Interviewer: The target is a DUF1643 domain-containing protein from Flavobacteriales: MRVHLNSAFVRLKQNMPMDDKAIEWLYLNNKTDTARYILGEKSQKMLACIGINPSTAKPAELDNTLESVQRIARFNGFDGWVMYNIYPLRATDPKELPAGMNIDHHLKNNEVVRRSVIDLEIDSIWAAWGNLIDTRDYLLPCLVDLYRNLSDLHLNWRIIEDTTQKGHPRHPLYKKAANELLAFDMDRYMREFSAPTTAQTPIHAMRGTHR

The starting minibinder is: MDKEEINKAIEEAKKSLSRYIGDDEAPFEVKYEEESSKKKGKKRREIDIEVTQKMKNGDEVTLKLLRERIEKEEEE

In silico complex, binder last:
């Protein structure tokens, strides 16, 4: 795919008097721009990253978090990147998210992410939500549901550096570009954080019961 | 970007949107805008293609393709 895309751009430069780099933005939001499901820079070799929820970023208007994602993706040899989130509602601070989960937003997010992972041929997925996953009771259950929905795809889960003191993968904000993506054992993470005695209730069990 | 490239990009966007939000047969709304400017003395063209589809629950989902092309410096 990368060679095919690069060949197309080289051909365009030869057929047109242009010396350019085309940037293709993927941006999937709802009409009111209260939810963002996808923001990325489309290319041949894509890295996916998963955060908590979208903030303010838009095509060509990246925030500091996504600038770090872009730099780290490029350092690790990816031509493009895509940002997904555990929950799709925009909020600059996750403490501003609603107290209760909207099941329709969650199910749509899972559906979109899965289809995007398949469509973009994602192989590597960078876990990047940090300790802020604790900000709302439904975020960890949403993550568990999202992970289960992707588990048959046998993705290569990655982190930067190590886990936080609480055991969560680190968030990309203010991280240096020269950060290698390291293998991350998501199955072990899920066993530690979704234990049935004290763990968050799975989203499927929460369906129709939240308020 | 010529007309053929624009139409191909629009059709790719429609396919991608359909795959992301399910097999919804609602019609697509397409917006196309092009702006020309200069960047470091070179001609710059920005192409903005926006494809929108209304979901059954009343929300609209938009896929936005934004491309930037910078022409070679003009010779005298």
């Amino acid at each position: 795919m990368r060679v095919h895309l690069n060949s197309a751009f080289v051909r365009l430069k030869q057929n047109m008097p242009m010396d350019d780099k085309a940037i293709e933005w993927l941006y999937l939001n709802n009409k009111t721009d209260t939810a963002r499901y996808i923001l990325g820079e489309k290319s041949q070799k894509m890295l996916a990253c998963i955060g908590i929820n979208p903030s303010t970023a838009k095509p060509a208007e990246l925030d500091n978090t996504l600038e770090s994602v872009q730099r780290i993706a490029r350092f690790n040899g990816f031509d493009g990147w895509v940002m997904y989130n555990i929950y799709p509602l925009r909020a600059t601070d996750p403490k501003e998210l609603p107290a209760g989960m909207n099941i329709d937003h969650h199910l749509k997010n899972n559906e979109v992410v899965r289809r995007s992972v398949i469509d973009l041929e994602i192989d590597s997925i960078w876990a990047a939500w940090g300790n802020l996953i604790d900000t709302r009771d439904y975020l960890l259950p949403c993550l568990v549901d999202l992970y289960r929905n992707l588990s048959d795809l046998h993705l290569n889960w990655r982190i930067i550096e190590d886990t936080t003191q609480k055991g969560h993968p680190r968030h990309p904000l203010y991280k240096k570009a020269a950060n290698e993506l390291l293998a991350f054992d998501m199955d072990r993470y899920m066993r530690e954080f979704s234990a049935p005695t004290t763990a968050q209730t799975p989203i499927h069990a929460m369906r129709g019961t939240h308020r | 970007m010529d007309k053929e490239e624009i139409n191909k990009a629009i059709e790719e966007a429609k396919k991608s949107l359909s795959r992301y939000i399910g097999d919804d047969e609602a019609p697509f709304e397409v917006k196309y805008e092009e702006e020309s400017s200069k960047k470091k003395g070179k001609k710059r063209r920005e192409i903005d293609i926006e494809v929108t589809q209304k979901m059954k629950n009343g929300d609209e989902v938009t896929l936005k393709l934004l491309r930037e092309r910078i022409e070679k410096e003009e010779e005298e």

Designer: None of these binders has been made or assayed, so every structure and binding effect here is a prediction.

Interviewer: The first design changes binder tyrosine 20 to histidine and valine 61 to serine. What do the originals touch, and what follows?

Designer: Both rest on target Leu28. Tyr20, in the binder's helix, also meets target Ile38, Arg115 and Ser116 and hydrogen-bonds to Asp119. The result is a predicted loss. No reliable pose emerges, though smaller, more polar side chains may cover Leu28 poorly.

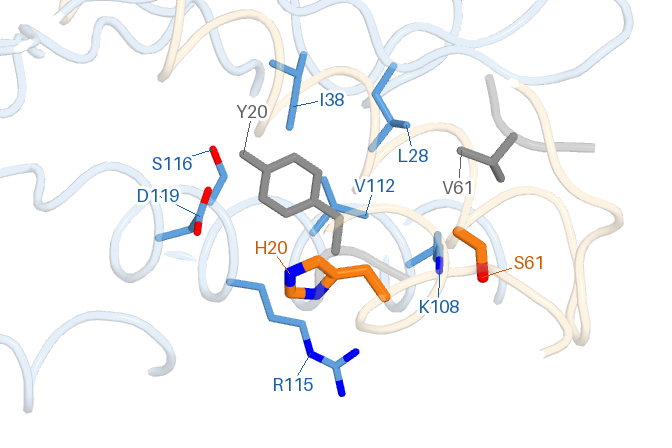
Tyrosine 20 to histidine and valine 61 to serine, overlaid on the earlier pose near target Leu28 and Asp119, with old side chains gray, new ones orange and target residues blue. The close-ups each come from a single predicted structure, whose polar contacts are dashed; the description keeps to bonds found in a majority of the models.

Interviewer: What about threonine 62 to phenylalanine with isoleucine 70 to lysine?

Designer: These lie on the binder's third strand, pairing through their backbones with target Asn29 and Asp19, respectively. The predicted effect is strongly negative, so the starting design remains the current lead. The binder cannot be placed confidently, leaving the cause unclear.

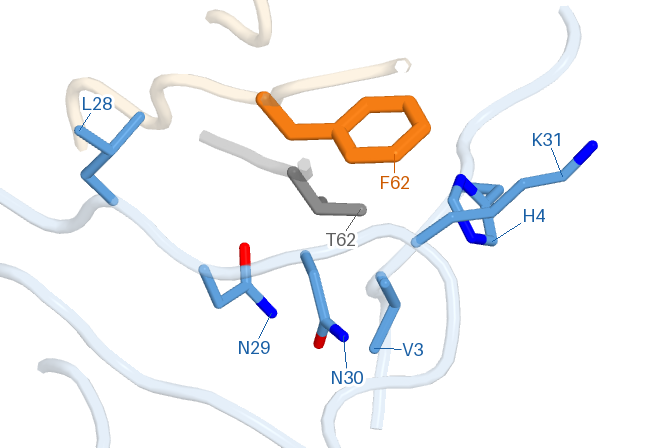
Threonine 62 to phenylalanine, near target Leu28 and Asn29.

Interviewer: And arginine 69 to asparagine, on that same strand?

Designer: Arg69 lies against target Met18 and forms a salt bridge with Asp20. The substitution is computed to be favorable and is carried forward. Asn69 hydrogen-bonds to Asp20, and the binder shifts, adding a salt bridge from its Asp59 to target Lys108 and a backbone hydrogen bond between its Tyr20 and target Arg115. The shorter side chain may allow better seating overall.

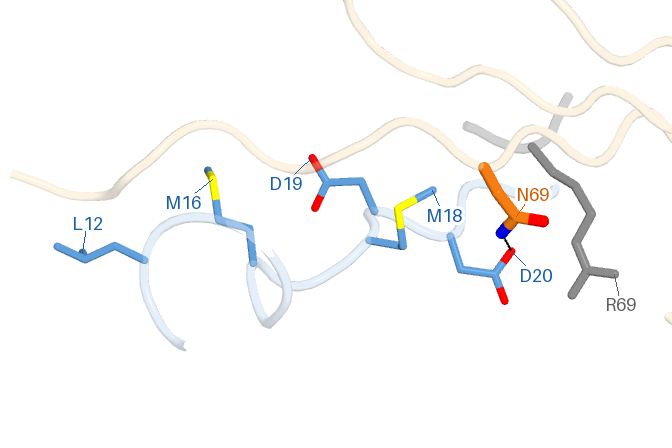
Arginine 69 to asparagine, near target Met18 and Asp20.

Interviewer: How does alanine 9 to tryptophan fare alongside isoleucine 70 to glutamate?

Designer: Ala9, in the helix, has no consistent target contact, while Ile70 has its backbone bond to target Asp19. The pair brings a predicted gain and joins the current lead. In a shifted pose, Trp9 lies against target Glu24 and hydrogen-bonds to it, Glu70 only grazes Asp19, and binder Ile21 reaches target Leu28. The indole may provide a new anchor, but its contribution is not isolated.

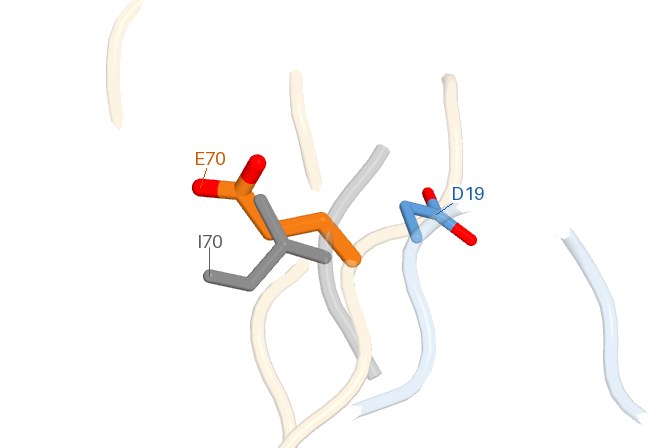
Isoleucine 70 to glutamate beside target Asp19, with the old binder overlaid on the new pose.

Interviewer: What happens with arginine 19 to glutamate and leucine 65 to alanine?

Designer: Arg19 just brushes target Asp119, and Leu65 skims target Ala22, Ile23 and Glu24. There is a large predicted loss, with no dependable pose. Glutamate might repel Asp119, or alanine might weaken the binder's strand.

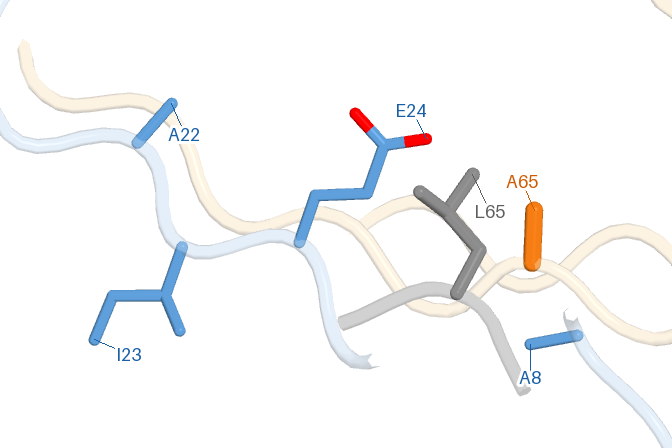
Leucine 65 to alanine, near target Ala22, Ile23 and Glu24.

Interviewer: And valine 61 to methionine with arginine 67 to methionine?

Designer: Val61 contacts target Leu28, while Arg67 touches target Ala22 and forms a salt bridge with Asp20. This is computed to be highly unfavorable. The methionines retain the Leu28 and Ala22 contacts, but the bridge disappears and binder Ile21 leaves Leu28. Lost charge pairing and crowding near Leu28 are both plausible causes.

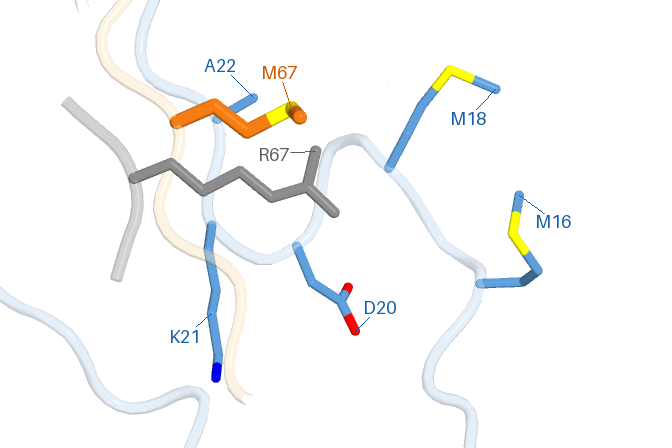
Arginine 67 to methionine, near target Asp20 and Ala22.

Interviewer: What comes of glycine 58 to lysine plus glutamate 70 to aspartate?

Designer: Gly58 pairs with the backbone of target Lys31, and Glu70 lightly touches target Asp19. The predicted loss is large, and the pose is too uncertain to interpret. Glycine may permit a backbone shape that lysine resists, although the aspartate could also matter.

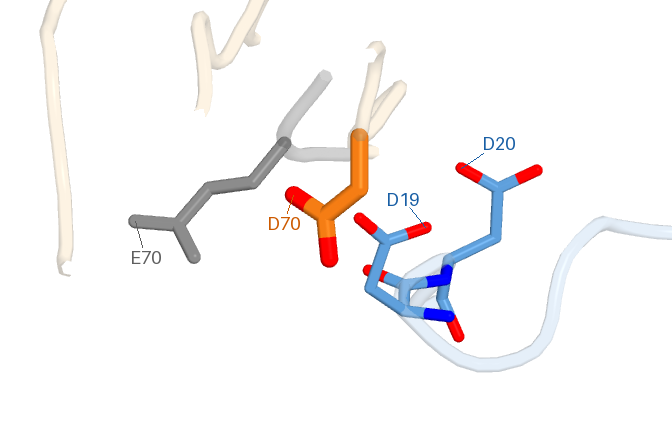
Glutamate 70 to aspartate, overlaid on the earlier pose near target Asp19 and Asp20.

Interviewer: How about glutamate 12 to arginine and aspartate 59 to glutamate?

Designer: Glu12 makes no lasting target contact, and Asp59 has its salt bridge to target Lys108. The predicted effect is sharply negative. Arg12 stays unengaged, while Glu59 keeps the bridge and touches target Asn30. As the binder moves, its Tyr20 loses contacts with target Ile38 and Ser116, and its Leu63 leaves target Leu26, which may explain the cost.

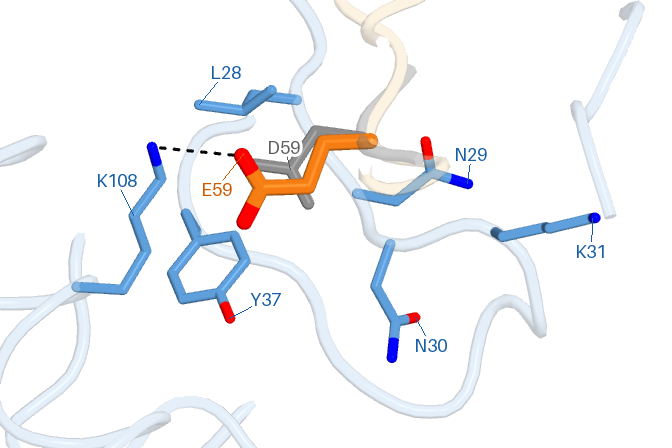
Aspartate 59 to glutamate, near target Asn30 and Lys108.

Interviewer: Take threonine 62 to leucine with leucine 65 to phenylalanine. What is predicted?

Designer: In the current lead, Thr62 rests on target Tyr27 and pairs with its backbone, while Leu65 still skims target Ala22 through Glu24. The design is computed to be very unfavorable. Phe65 settles against Glu24, but Leu62 loses the backbone bond and hardly reaches Tyr27. Disturbed strand pairing may outweigh the added contact.

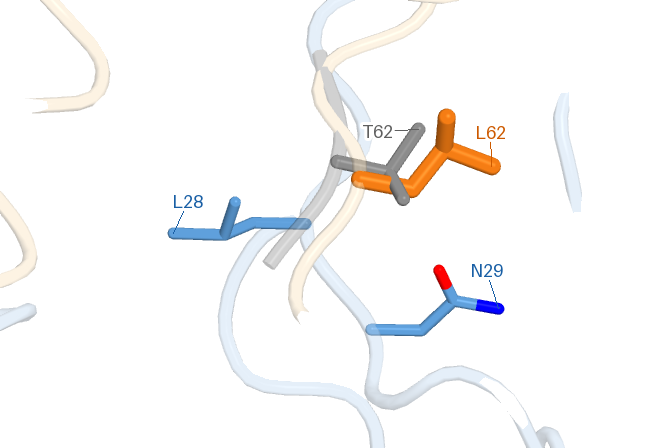
Threonine 62 to leucine near target Leu28 and Asn29, with the old binder overlaid on the new pose.

Interviewer: And threonine 62 to tryptophan alone, starting from those same contacts with target Tyr27?

Designer: That gives a large predicted loss. Trp62 keeps both contacts and adds target Pro59, but the pose moves and binder Ile21 comes off target Leu28. Every bulkier replacement here accompanies a loss, suggesting that compact, strand-favoring threonine seats the binder better.

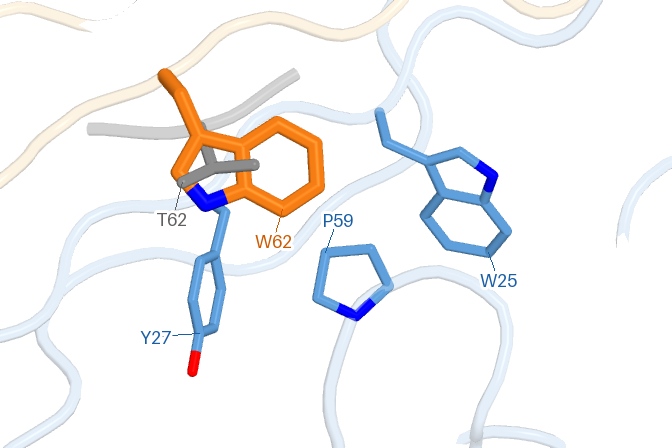
Threonine 62 to tryptophan, near target Trp25, Tyr27 and Pro59.

Interviewer: What does asparagine 57 to aspartate do?

Designer: Asn57, in a binder loop, makes only glancing contact with target Lys108. The predicted effect is positive, making this the current lead. Asp57 forms a salt bridge with Lys108, alongside binder Asp59. Other contacts rearrange, with binder Ser16 and Arg19 approaching target Lys42, but the likely benefit is complementary charge without extra bulk.

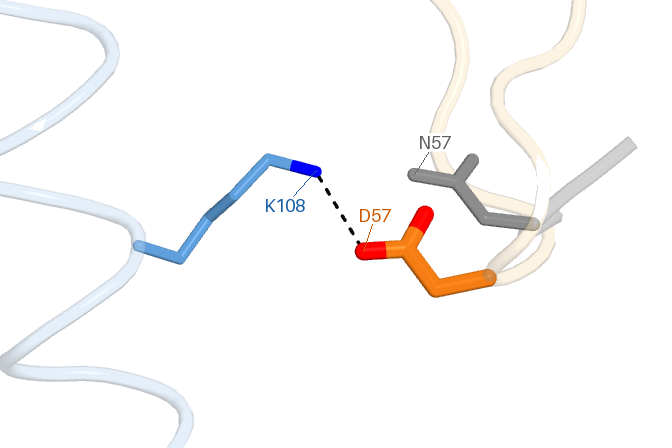
Asparagine 57 to aspartate, beside target Lys108.

Interviewer: In that background, what about aspartate 59 to glutamate by itself?

Designer: Asp59 touches target Asn30 and bridges to Lys108. Lengthening it is computed to be unfavorable. Glu59 keeps Asn30 but trades the bridge for a hydrogen bond to target Tyr37, and binder Met55 loses Lys108 as the pose shifts. The extra methylene seems to fit this site poorly.

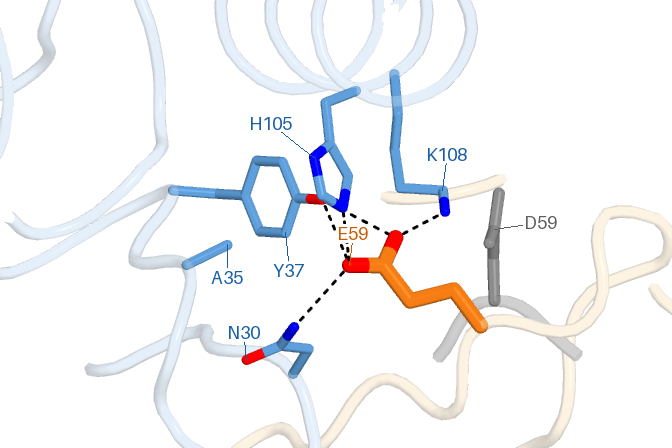
Aspartate 59 to glutamate near target Tyr37 and Lys108, with the old binder overlaid on the new pose.

Interviewer: How do leucine 66 to isoleucine and arginine 67 to asparagine fare?

Designer: Leu66 contacts target Leu5, Phe9 and Trp25 and pairs with the Ile23 backbone. Arg67 bridges to target Asp20 and touches Ala22. Predicted binding is about unchanged, so the current lead stays. Ile66 retains Ile23 and Trp25, and Asn67 hydrogen-bonds to Asp20, perhaps standing in for the salt bridge as methionine cannot.

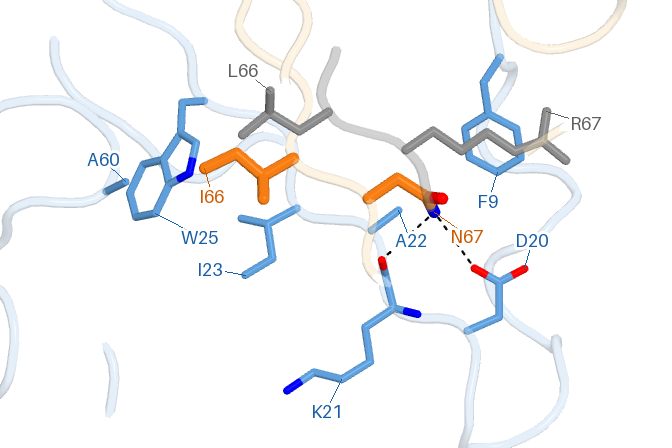
Leucine 66 to isoleucine and arginine 67 to asparagine, near target Asp20, Ile23 and Trp25.

Interviewer: And serine 16 to phenylalanine with glutamate 60 to isoleucine?

Designer: Ser16 hydrogen-bonds to target Lys42, and Glu60 pairs with the backbone of target Asn29. This is a predicted gain, and both substitutions are kept. Phe16 lies against target Lys42 and Leu120, while Ile60 preserves the backbone bond. Binder Arg19 moves away from the like charge of Lys42, though it loses its bridge to target Asp119. Added nonpolar contact and isoleucine's preference for strands could both contribute.

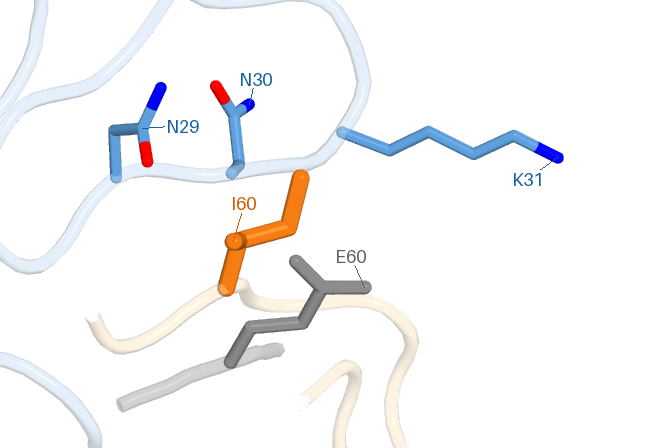
Glutamate 60 to isoleucine, near target Asn29, Asn30 and Lys31.

Interviewer: What about leucine 65 to tyrosine?

Designer: Leu65 sits at the fringe of target Ala22, Ile23 and Glu24. The predicted effect is roughly neutral, and leucine stays. Tyr65 rests on Ala22, a contact that apparently adds little.

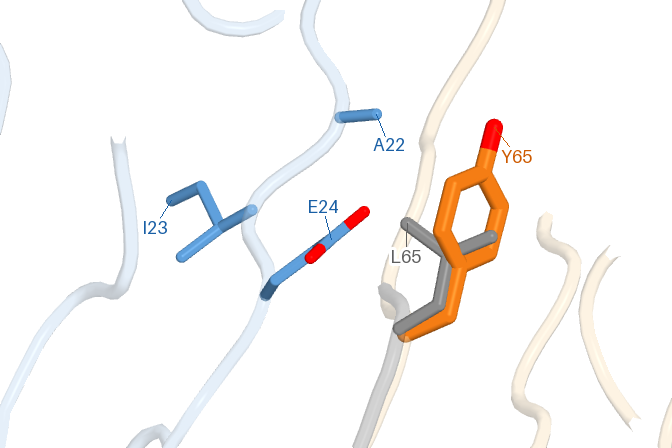
Leucine 65 to tyrosine, near target Ala22 and Glu24.

Interviewer: And leucine 66 to isoleucine with asparagine 69 to threonine?

Designer: Leu66 pairs with target Ile23 and touches Trp25, while Asn69 hydrogen-bonds to target Asp20. The computed outcome is essentially level, so neither substitution is adopted. Ile66 keeps both contacts, and Thr69 touches Asp20 without the hydrogen bond, suggesting that bond is dispensable.

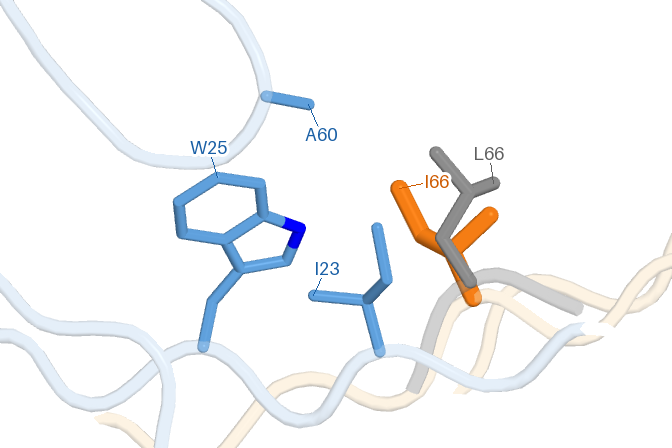
Leucine 66 to isoleucine, near target Ile23 and Trp25.

Interviewer: How does aspartate 59 to glutamate behave with binder Phe16 and Ile60 present?

Designer: Asp59 still meets target Asn30 and bridges to Lys108. Here the predicted loss is large. Glu59 keeps the bridge and adds hydrogen bonds to target Asn30 and Tyr37, but binder Thr62 no longer rests against target Tyr27. Again, the longer side chain probably displaces the binder, despite attractive local contacts.

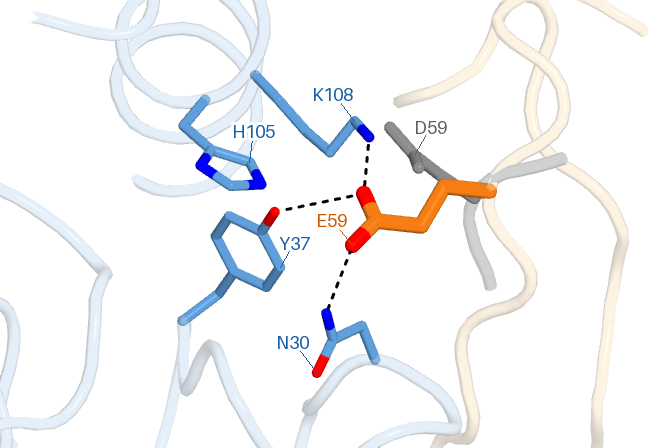
Aspartate 59 to glutamate near target Asn30, Tyr37 and Lys108, with the old binder overlaid on the new pose.

Interviewer: What follows from glutamate 34 to aspartate with leucine 66 to isoleucine?

Designer: Glu34, on the binder's first strand, has no stable target contact, and Leu66 engages target Ile23 and Trp25. No appreciable change is predicted, and the current lead stands. Asp34 remains unengaged and Ile66 keeps both partners, so these conservative substitutions appear tolerated despite a shifted pose.

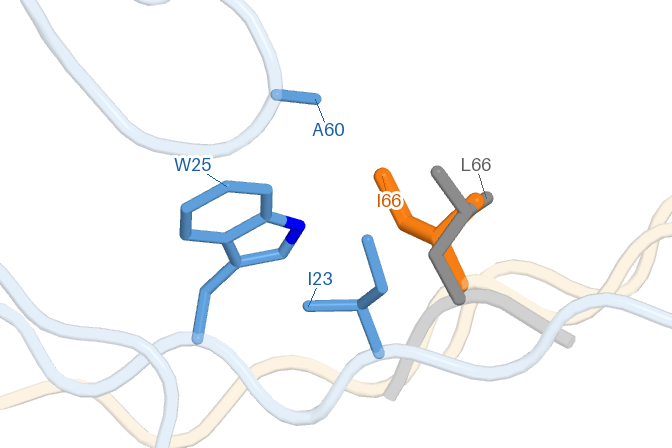
Leucine 66 to isoleucine, near target Ile23, Trp25 and Ala60.

Interviewer: Which design comes out best overall?

Designer: The one carrying Trp9, Phe16, Asp57, Ile60, Asn69 and Glu70, with a confidently modelled interface and a large predicted gain over the start: MDKEEINKWIEEAKKFLSRYIGDDEAPFEVKYEEESSKKKGKKRREIDIEVTQKMKDGDIVTLKLLRENEEKEEEE

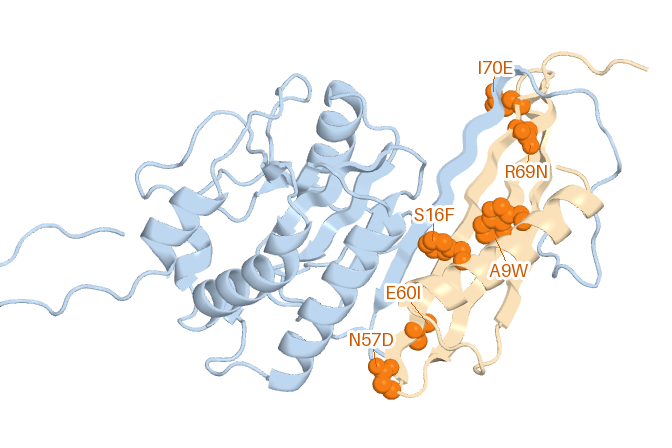
The final complex, with the target pale blue, the binder pale orange and side chains that differ from the start as orange spheres.

Interviewer: So what does this target want from a binder?

Designer: The predictions favor a binder strand, positions 60 to 70, whose backbone pairs along target Asn29 to Asp19. Nonpolar binder Met55 and Val61 cover target Leu28, Leu63 covers target Leu26, and leucine or isoleucine at 66 meets target Trp25. Compact Thr62 suits target Tyr27.

They also favor aspartates at binder 57 and 59 facing target Lys108, with a hydrogen-bond donor at 67 and a small polar residue at 69 facing target Asp20. On the helix, aromatics appear useful: Trp9 at target Glu24, Phe16 at target Lys42 and Leu120, and Tyr20 at target Arg115 and Asp119, although none is varied alone.

The clearest things to avoid are glutamate at 59 and bulk at 62, where extra local contacts come with weaker predicted binding. Paired substitutions also suggest caution in replacing binder Arg19, Tyr20, Gly58 or Val61.